Mutations in a minibinder directed at a type III secretion protein

The target was a type III secretion protein from Pseudomonadota, with the sequence: MRRVFNVIDRGIANSPTNTETAPDNSIEAIQGTWAQALRCDFGRTRDAMLCRLAETTQELAHQYPNDAKVLLWNGIVLTGYAKSLGGLCALQFQAHAKASLERAIALAPNDGAAYLYLGLLYDHSPAAPYGFGDENIARSLLEQGLKLTLNSAEQLRRA

The starting minibinder had the sequence: MKTLEEYFDDLKPTDELDFVDRALERVEIYFEDNGGSEGDITEDEIIEVLYKKLKEFWKNTPF

Here is the predicted structure of the unmutated complex.
Amino acid sequence: MRRVFNVIDRGIANSPTNTETAPDNSIEAIQGTWAQALRCDFGRTRDAMLCRLAETTQELAHQYPNDAKVLLWNGIVLTGYAKSLGGLCALQFQAHAKASLERAIALAPNDGAAYLYLGLLYDHSPAAPYGFGDENIARSLLEQGLKLTLNSAEQLRRA
Amino acid sequence: MKTLEEYFDDLKPTDELDFVDRALERVEIYFEDNGGSEGDITEDEIIEVLYKKLKEFWKNTPF
């Protein structure tokens, strides 16, 4: 009932050299639920969707700790969930999102998406000591993410 | 006639990734309308406009 992918989560996550990637349908399910939440007009229902989705993406990130796309989507979902929560409850999810996005960048440094969301987190999080907010870091990350995305679009047009 | 910023009027993206995709399509239209290529606008100027619009979009969404 609580878990989307309950059968596979513990054994795989404990592998010493876990290089496996999540099944494509796992990511598609996350993206589908994300899209449903974006269209939901009822705040309490939307927040419940986000809560369950955050549980799912955290479990998937534990199971596939070196899958850049899983780490990206865990970061995206946790960023959105933290924003919907607000207050002191949001701080732990902001920290977890930050770590997930930093790891996604380390694994896929040319994908602009993780930079965009990490930049939004730096803009939104409270400044130290309560959070890690920093307007200058936020600007640098957002500009880098946009630059990477713009460059990729230009290369596709040339190809 | 139109500024690059005006090409983003009436954007209705679903999330931040969709915002970026849609905004880049509008940048392409801007270049086509202005004789192809970058013309007088630099990459840094494009990034500045996108940066401001993305932050405004995110500020106004519930999550």
């Amino acid at each position: 009932m609580r878990r989307v992918f309950n059968v596979i989560d513990r054994g795989i996550a404990n592998s010493p050299t876990n290089t496996e990637t999540a099944p494509d349908n796992s990511i598609e399910a996350i993206q589908g639920t994300w899209a449903q939440a974006l269209r939901c007009d009822f705040g309490r229902t939307r927040d419940a969707m986000l809560c369950r989705l955050a549980e799912t993406t955290q479990e998937l990130a534990h199971q596939y700790p070196n899958d850049a796309k899983v780490l990206l989507w865990n970061g995206i979902v946790l960023t959105g969930y933290a924003k919907s929560l607000g207050g002191l409850c949001a701080l732990q999810f902001q920290a977890h999102a930050k770590a997930s996005l930093e790891r996604a960048i380390a694994l896929a440094p040319n994908d602009g998406a993780a930079y965009l969301y990490l930049g939004l987190l730096y803009d939104h999080s409270p400044a130290a000591p309560y959070g890690f907010g920093d307007e200058n870091i936020a600007r640098s990350l957002l500009e880098q993410g946009l630059k990477l995305t713009l460059n990729s679009a230009e290369q596709l047009r040339r190809a | 006639m139109k500024t690059l910023e005006e090409y983003f009027d009436d954007l209705k993206p679903t999330d931040e990734l969709d915002f970026v995709d849609r905004a880049l399509e509008r940048v392409e239209i801007y270049f086509e309308d202005n004789g192809g290529s970058e013309g007088d606008i630099t990459e840094d100027e494009i990034i500045e406009v996108l940066y401001k619009k993305l932050k405004e979009f995110w500020k106004n969404t519930p999550f």

All structures and binding outcomes described here were predicted by computation, and none was measured.

The first variant carried Trp58Glu and was predicted to be a far worse binder than the starting sequence. Trp58, in the binder's third helix, had rested against target Lys83, Leu120 and His124, with a backbone hydrogen bond to Lys83. Glutamate kept only the Leu120 contact and brought a negative charge close to target Asp123. The loss of the broad indole ring and the repulsion between carboxylates probably both contributed, and the starting design remained the parent sequence.

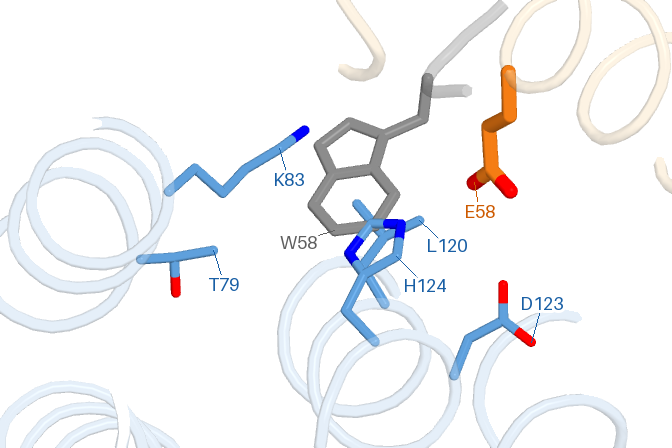
Trp58Glu, with the old side chain in gray, the new one in orange and target Thr79, Lys83, Leu120, Asp123 and His124 in blue. Throughout, dashed lines are the polar contacts of just the one model drawn; a bond that most other predictions lack is treated as absent in the text.

The combination of Glu28Tyr, Ile46Asp and Leu50Glu was a large loss for predicted binding. In the parent sequence, Glu28 in the second helix formed a salt bridge with target Arg157, while in the third helix Leu50 lay against target Leu146 and Ile46 grazed target Leu150. The variant could not be placed reliably, so its contacts were unknown. Carboxylates facing these leucines would plausibly be unfavorable, although no single mutation could be blamed.

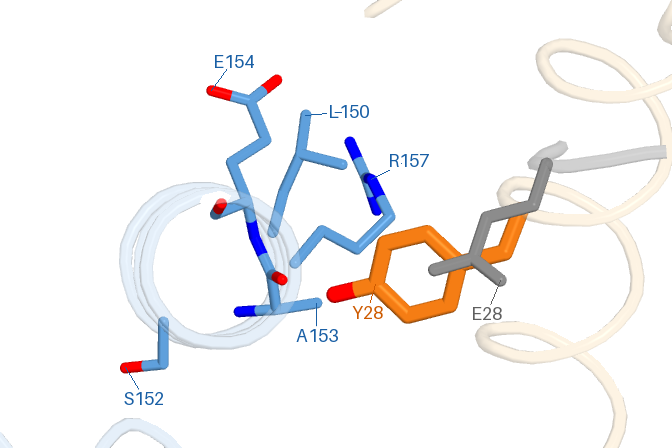
Glu28Tyr, with the variant laid onto the parent's pose beside target Leu150, Ala153, Glu154 and Arg157.

With Glu38Ala, Lys55Asn and Phe63Thr, the binder's modelled hold on the target became much looser. The terminal Phe63 had nestled among target Trp34, Ala37, Leu38, Arg46, Leu50 and Gly80, and Lys55 in the third helix had paired with target Asp123 and touched Leu142. Neither replacement kept a stable contact, and the binder shifted. Since binder loop position 38 made no lasting contact in either form, the other two mutations were the likelier causes.

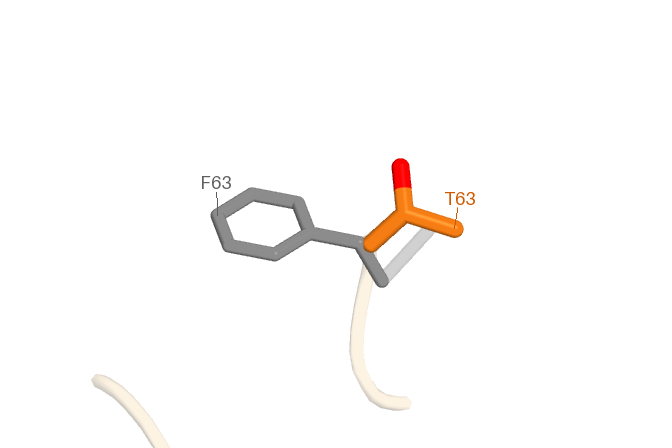
Phe63Thr, with the parent binder laid onto the variant's pose.

As a result of Ile47Asp, Tyr51Asp and Phe63Glu, predicted affinity decreased sharply. Along the third helix, binder Ile47 had contacted target Glu143, Leu146 and Lys147, and Tyr51 had covered target Arg139 and Leu142. No dependable arrangement emerged for the variant. Each mutation exchanged a nonpolar or aromatic side chain for a carboxylate, which is costly to withdraw from water and would probably fit poorly against these partly hydrophobic surfaces.

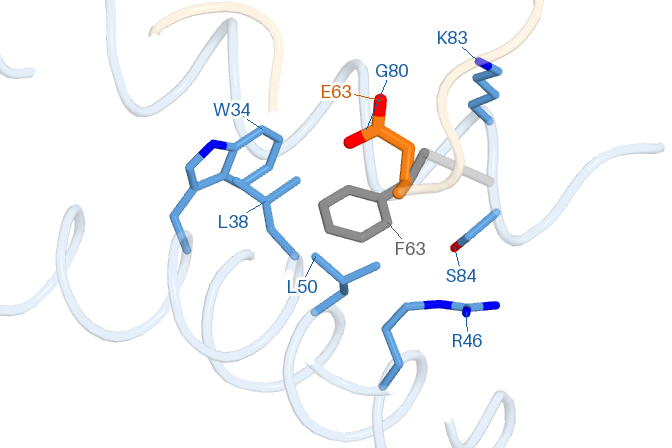
Phe63Glu, with the variant laid onto the parent's pose among target Trp34, Leu38, Arg46, Leu50 and Lys83.

Against the target, Leu17Lys, Ile47Phe and Phe63His made for a far worse binder in the prediction. The binder moved, and Lys17 in its second helix lay against target Trp34, Trp73, Ile76 and Tyr117, whereas leucine had met Ala113 and Tyr117. Binder Phe47 reached target Arg139, Leu142 and Glu143 but left Leu146, and His63 touched only target Lys83. The new contacts apparently did not compensate for leaving the pocket that Phe63 had filled.

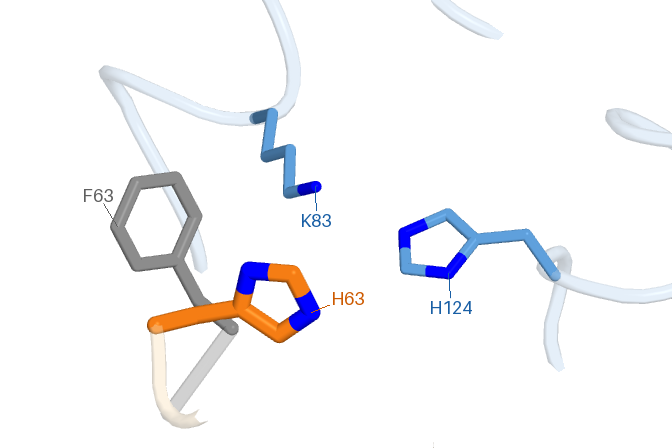
Phe63His near target Lys83 and His124, with the parent binder laid onto the variant's pose.

For the binder carrying Leu50Arg, computed association was strongly disfavored relative to the parent sequence. Arginine still lay against target Leu146 and added a hydrogen bond to its backbone. Elsewhere, however, binder Leu24 parted from target Leu150, and binder Asp15 from target Trp34 and Leu38, while binder Glu16 and Trp58 took up contacts with Trp34. A long, charged side chain in this nonpolar patch may have disturbed the seating of the helices.

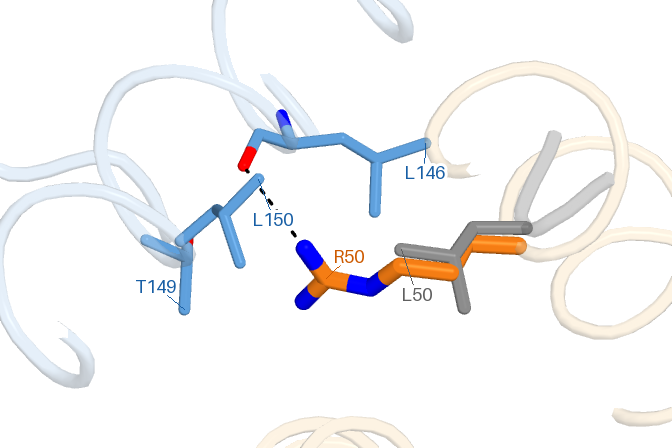
Leu50Arg beside target Leu146, Thr149 and Leu150.

Glu48Ile, Tyr51Gln and Trp58Ile together gave a much poorer predicted binder. All lay in the third helix, where Glu48 had formed a salt bridge with target Arg139 despite the nearby negative charge of target Glu143. The variant's position on the target was uncertain. Removing that ion pair along with the aromatic rings of binder Tyr51 and Trp58 probably left the helix with too little complementary surface.

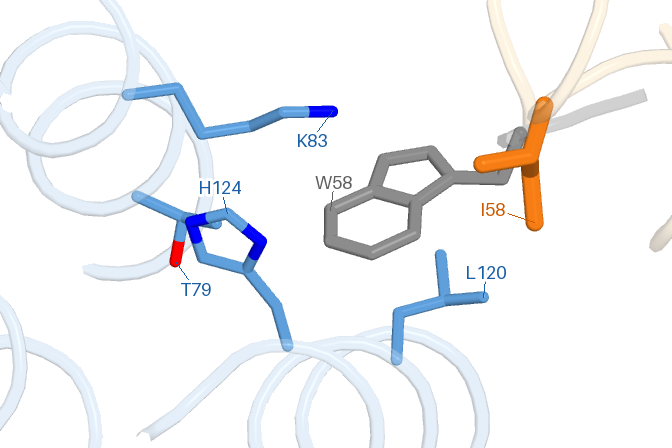
Trp58Ile with target Thr79, Lys83, Leu120 and His124.

The set of Leu24Met, Trp58Tyr and Pro62Val was a heavy loss for modelled binding. In the second helix, Met24 preserved leucine's contacts with target Thr149 and Leu150, but Tyr58 retained only target Leu120. In the terminal loop, Val62 lost proline's contact with target Arg46, and the neighboring Thr61 no longer hydrogen-bonded to target Lys83. The damage thus seemed concentrated near the binder's C terminus, through the smaller ring, the loss of proline's rigidity or both.

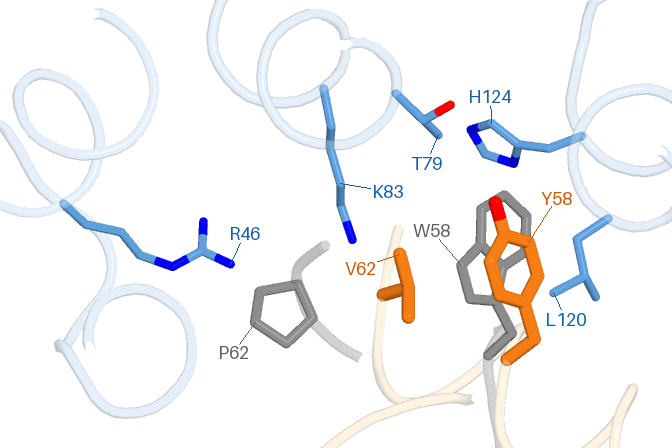
Trp58Tyr and Pro62Val with target Arg46, Thr79, Lys83, Leu120 and His124.

When Asp15Ile, Leu24Met and Trp58Val were introduced, the expected hold on the target was far looser. Asp15, in the loop before the second helix, had hydrogen-bonded to target Trp34 and touched Leu38. An isoleucine side chain cannot make that bond, and valine offers little of tryptophan's surface. Either could have mattered, but the modelled complex was too uncertain to show what the new residues did.

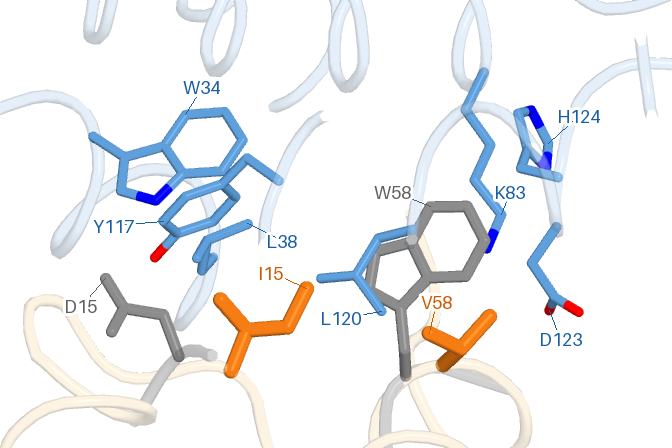
Trp58Val and Asp15Ile with target Trp34, Leu38, Lys83, Leu120 and His124.

Following Glu16Phe, Glu28Asn and Glu43Arg, computed affinity fell steeply. In the second helix, Phe16 lay against target Leu116, Tyr117 and Leu120 but lacked glutamate's hydrogen bond to Tyr117, and Asn28 gave up the salt bridge with target Arg157. In the third helix, Arg43 exchanged contact with target Leu150 for hydrogen bonds to Asn151 and the backbone of Lys147. Binder Trp58 also lost target His124, and collectively the losses appeared to outweigh the additions.

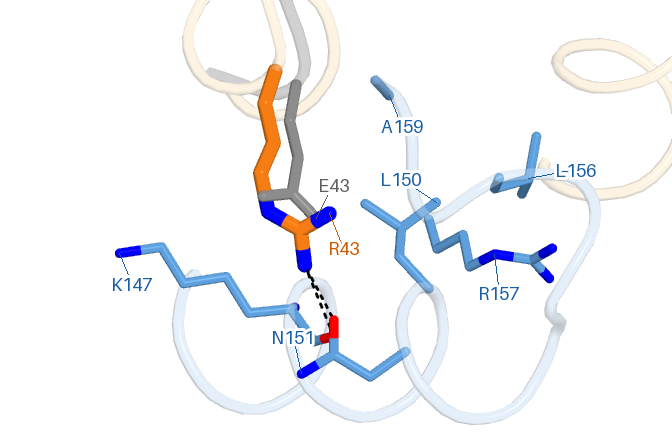
Glu43Arg near target Lys147, Leu150, Asn151 and Arg157.

Leu17Tyr, Glu43Lys and Phe63Leu made for a much weaker predicted binder against this target. Binder Tyr17 kept target Tyr117 but traded Ala113 for Trp73, while Lys43 left target Leu150 for a hydrogen bond to Asn151 and a salt bridge with Glu154. Binder Leu63 gained a backbone hydrogen bond to target Lys83, yet reached only Trp34, Leu38 and Arg46 in the pocket. Added polar bonds again seemed a poor substitute for close nonpolar packing.

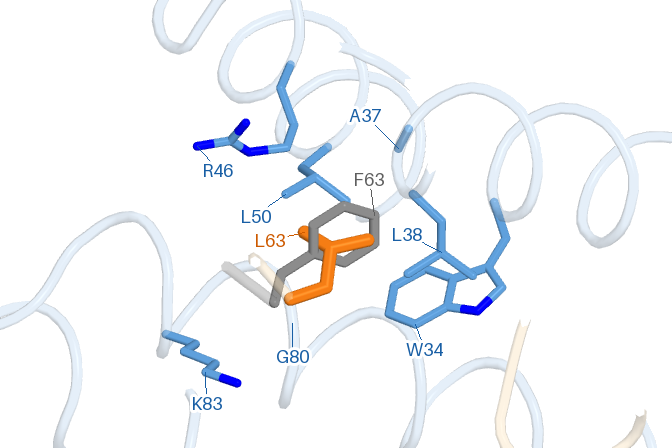
Phe63Leu among target Trp34, Ala37, Leu38, Arg46, Leu50, Gly80 and Lys83.

For the binder carrying Lys55Leu, predicted association was favored over the parent sequence. Leucine gave up the salt bridge with target Asp123 but lay against both that residue and Leu142, and nearby binder Trp58 gained contact with target Thr79. Ion pairs near solvent often contribute little, so a compact nonpolar side chain may have suited this site better. The earlier asparagine here, in a shifted complex, had offered neither packing nor charge. This variant became the parent sequence.

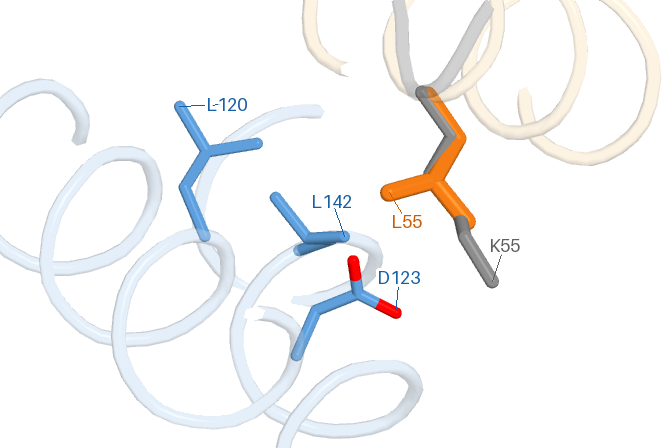
Lys55Leu beside target Leu120, Asp123 and Leu142.

Adding Glu28Phe, Glu43Tyr and Lys59Arg produced a better binder in the prediction. Where Glu28 had touched only target Arg157, Phe28 spread across Leu150, Ala153, Glu154 and Arg157. Binder Tyr43 hydrogen-bonded to target Asn151 while keeping Leu150, which neither arginine nor lysine had done. In the third helix, Lys59 had merely brushed target Lys83 and Asp123, whereas Arg59 formed a salt bridge with Asp123. Binder Trp58 also gained hydrogen bonds to target Asp123 and the Leu120 backbone. The mutations' separate shares were unknown, and all three joined Lys55Leu in the parent sequence.

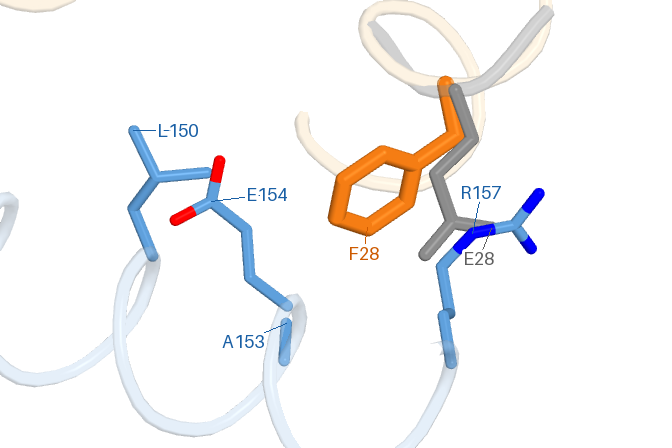
Glu28Phe with target Leu150, Ala153, Glu154 and Arg157.

Leu17Lys, made alone in this new parent sequence, was a large loss for computed binding. Leucine had rested on target Ala113 and Tyr117, whereas lysine found no stable partner, and binder Phe28 slipped away from target Leu150. The site probably needed an uncharged, hydrophobic side chain, which suggested that the same mutation had also contributed to the decline of the earlier variant containing it.

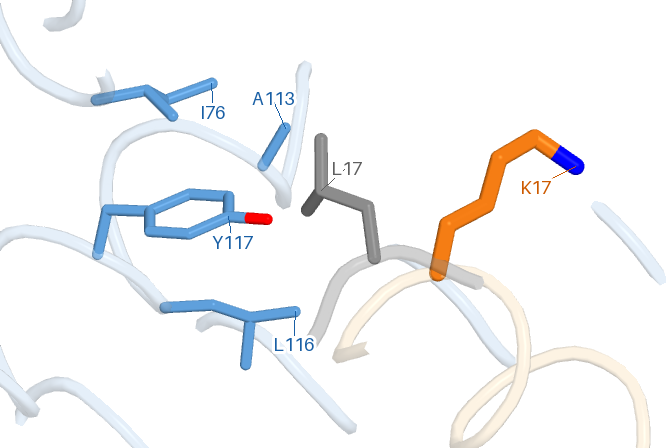
Leu17Lys near target Ile76, Ala113, Leu116 and Tyr117.

The mutation Thr14Glu left the binder's modelled hold much looser. This loop threonine had only grazed target Leu38, and glutamate made no lasting contact, so its own interactions did not explain the size of the effect. Its neighbors changed more, as binder Asp15 lost target Trp34 and Leu38, and Glu16 lost target Leu120. Another negative charge beside these acidic residues may have rearranged the loop.

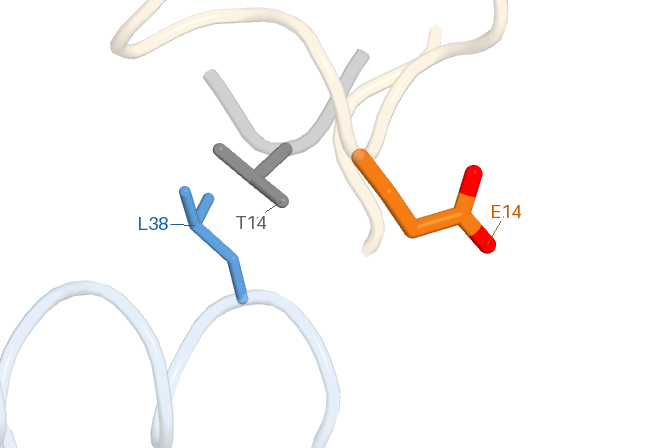
Thr14Glu with target Leu38.

As a result of Val20Leu, Tyr43Leu and Trp58Gly, expected affinity decreased greatly. Val20 in the second helix had met target Leu116, Leu146 and Thr149, whereas leucine met Leu116 and Tyr117. Binder Leu43 lost the hydrogen bond to target Asn151 and scarcely reached Leu150, and Gly58 retained none of tryptophan's interactions. The binder shifted, drawing Phe28 off target Glu154 and Arg157. Loss of the indole was a likely cause, although this variant did not isolate it.

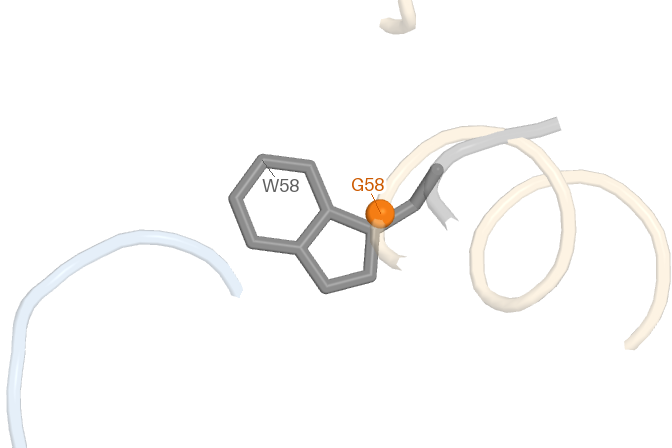
Trp58Gly, with the parent binder laid onto the variant's pose.

Against the target, Thr61Trp made for an essentially unchanged binder in the prediction. Threonine in the terminal loop had hydrogen-bonded to target Lys83 through its backbone and side chain, while tryptophan lay against target Leu38 instead. Binder Asp15 lost its own contact with Leu38, and Pro62 left target Arg46. The new packing appeared roughly to balance these losses, and the parent sequence was retained.

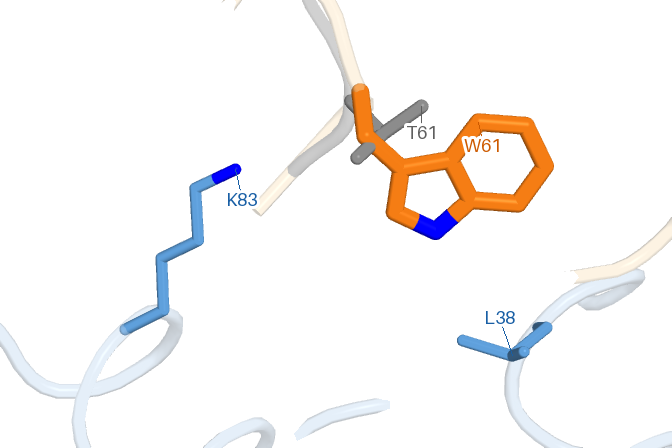
Thr61Trp with target Leu38 and Lys83.

For the binder carrying Phe63Ile, computed association was about on par with the parent sequence. Isoleucine kept the contacts with target Trp34, Ala37, Leu38, Arg46, Leu50 and Gly80 and also reached Ser84. The pocket therefore seemed to require a well-fitting hydrophobic group, though not necessarily an aromatic one. Leucine had filled it less completely, albeit alongside other mutations. Phe63Ile was not carried forward.

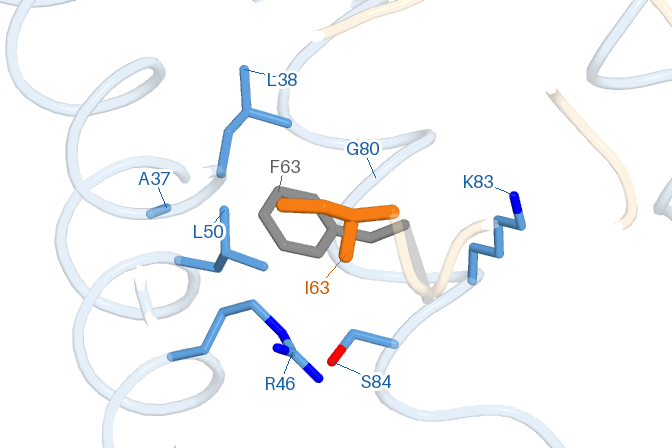
Phe63Ile among target Ala37, Leu38, Arg46, Leu50, Gly80 and Ser84.

The best design overall contained Glu28Phe, Glu43Tyr, Lys55Leu and Lys59Arg. It was predicted to bind better than the starting minibinder, with a confidently modelled interface, and had the sequence: MKTLEEYFDDLKPTDELDFVDRALERVFIYFEDNGGSEGDITYDEIIEVLYKKLLEFWRNTPF

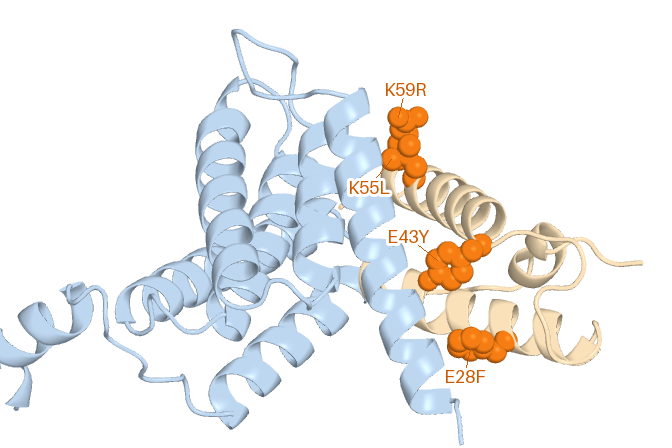
The final complex, with the target in pale blue, the binder in pale orange and the side chains changed by Glu28Phe, Glu43Tyr, Lys55Leu and Lys59Arg as orange spheres.

Taken together, the predictions favored a binder that covered the target's helices with nonpolar side chains and added polar bonds without sacrificing that cover. Binder Trp58 appeared central, lying against target Thr79, Lys83, Leu120 and His124, and every variant that replaced it fared far worse. Single mutations also supported leucine at binder position 17 against target Ala113 and Tyr117, at position 50 against target Leu146, and at position 55 beside target Asp123. Position 63 accepted phenylalanine or isoleucine in the pocket around target Trp34 and Leu38. Binder Val20, Leu24, Ile47 and Tyr51 extended the packing along the target from Arg139 to Leu150, although none was changed alone.

The predictions also favored, as a group, binder Phe28 near target Ala153 and Arg157, Tyr43 reaching target Leu150 and Asn151, and Arg59 paired with target Asp123. The best design kept the hydrogen bonds from binder Asp15 and Glu16 to target Trp34 and Tyr117, whereas those from Thr61 to target Lys83 could be traded for packing. The changes to avoid, by the same predictions, were charged side chains at binder positions 17, 50 and 58, an added acidic residue at position 14 and, on the weaker evidence of combined mutations, polar residues at position 63.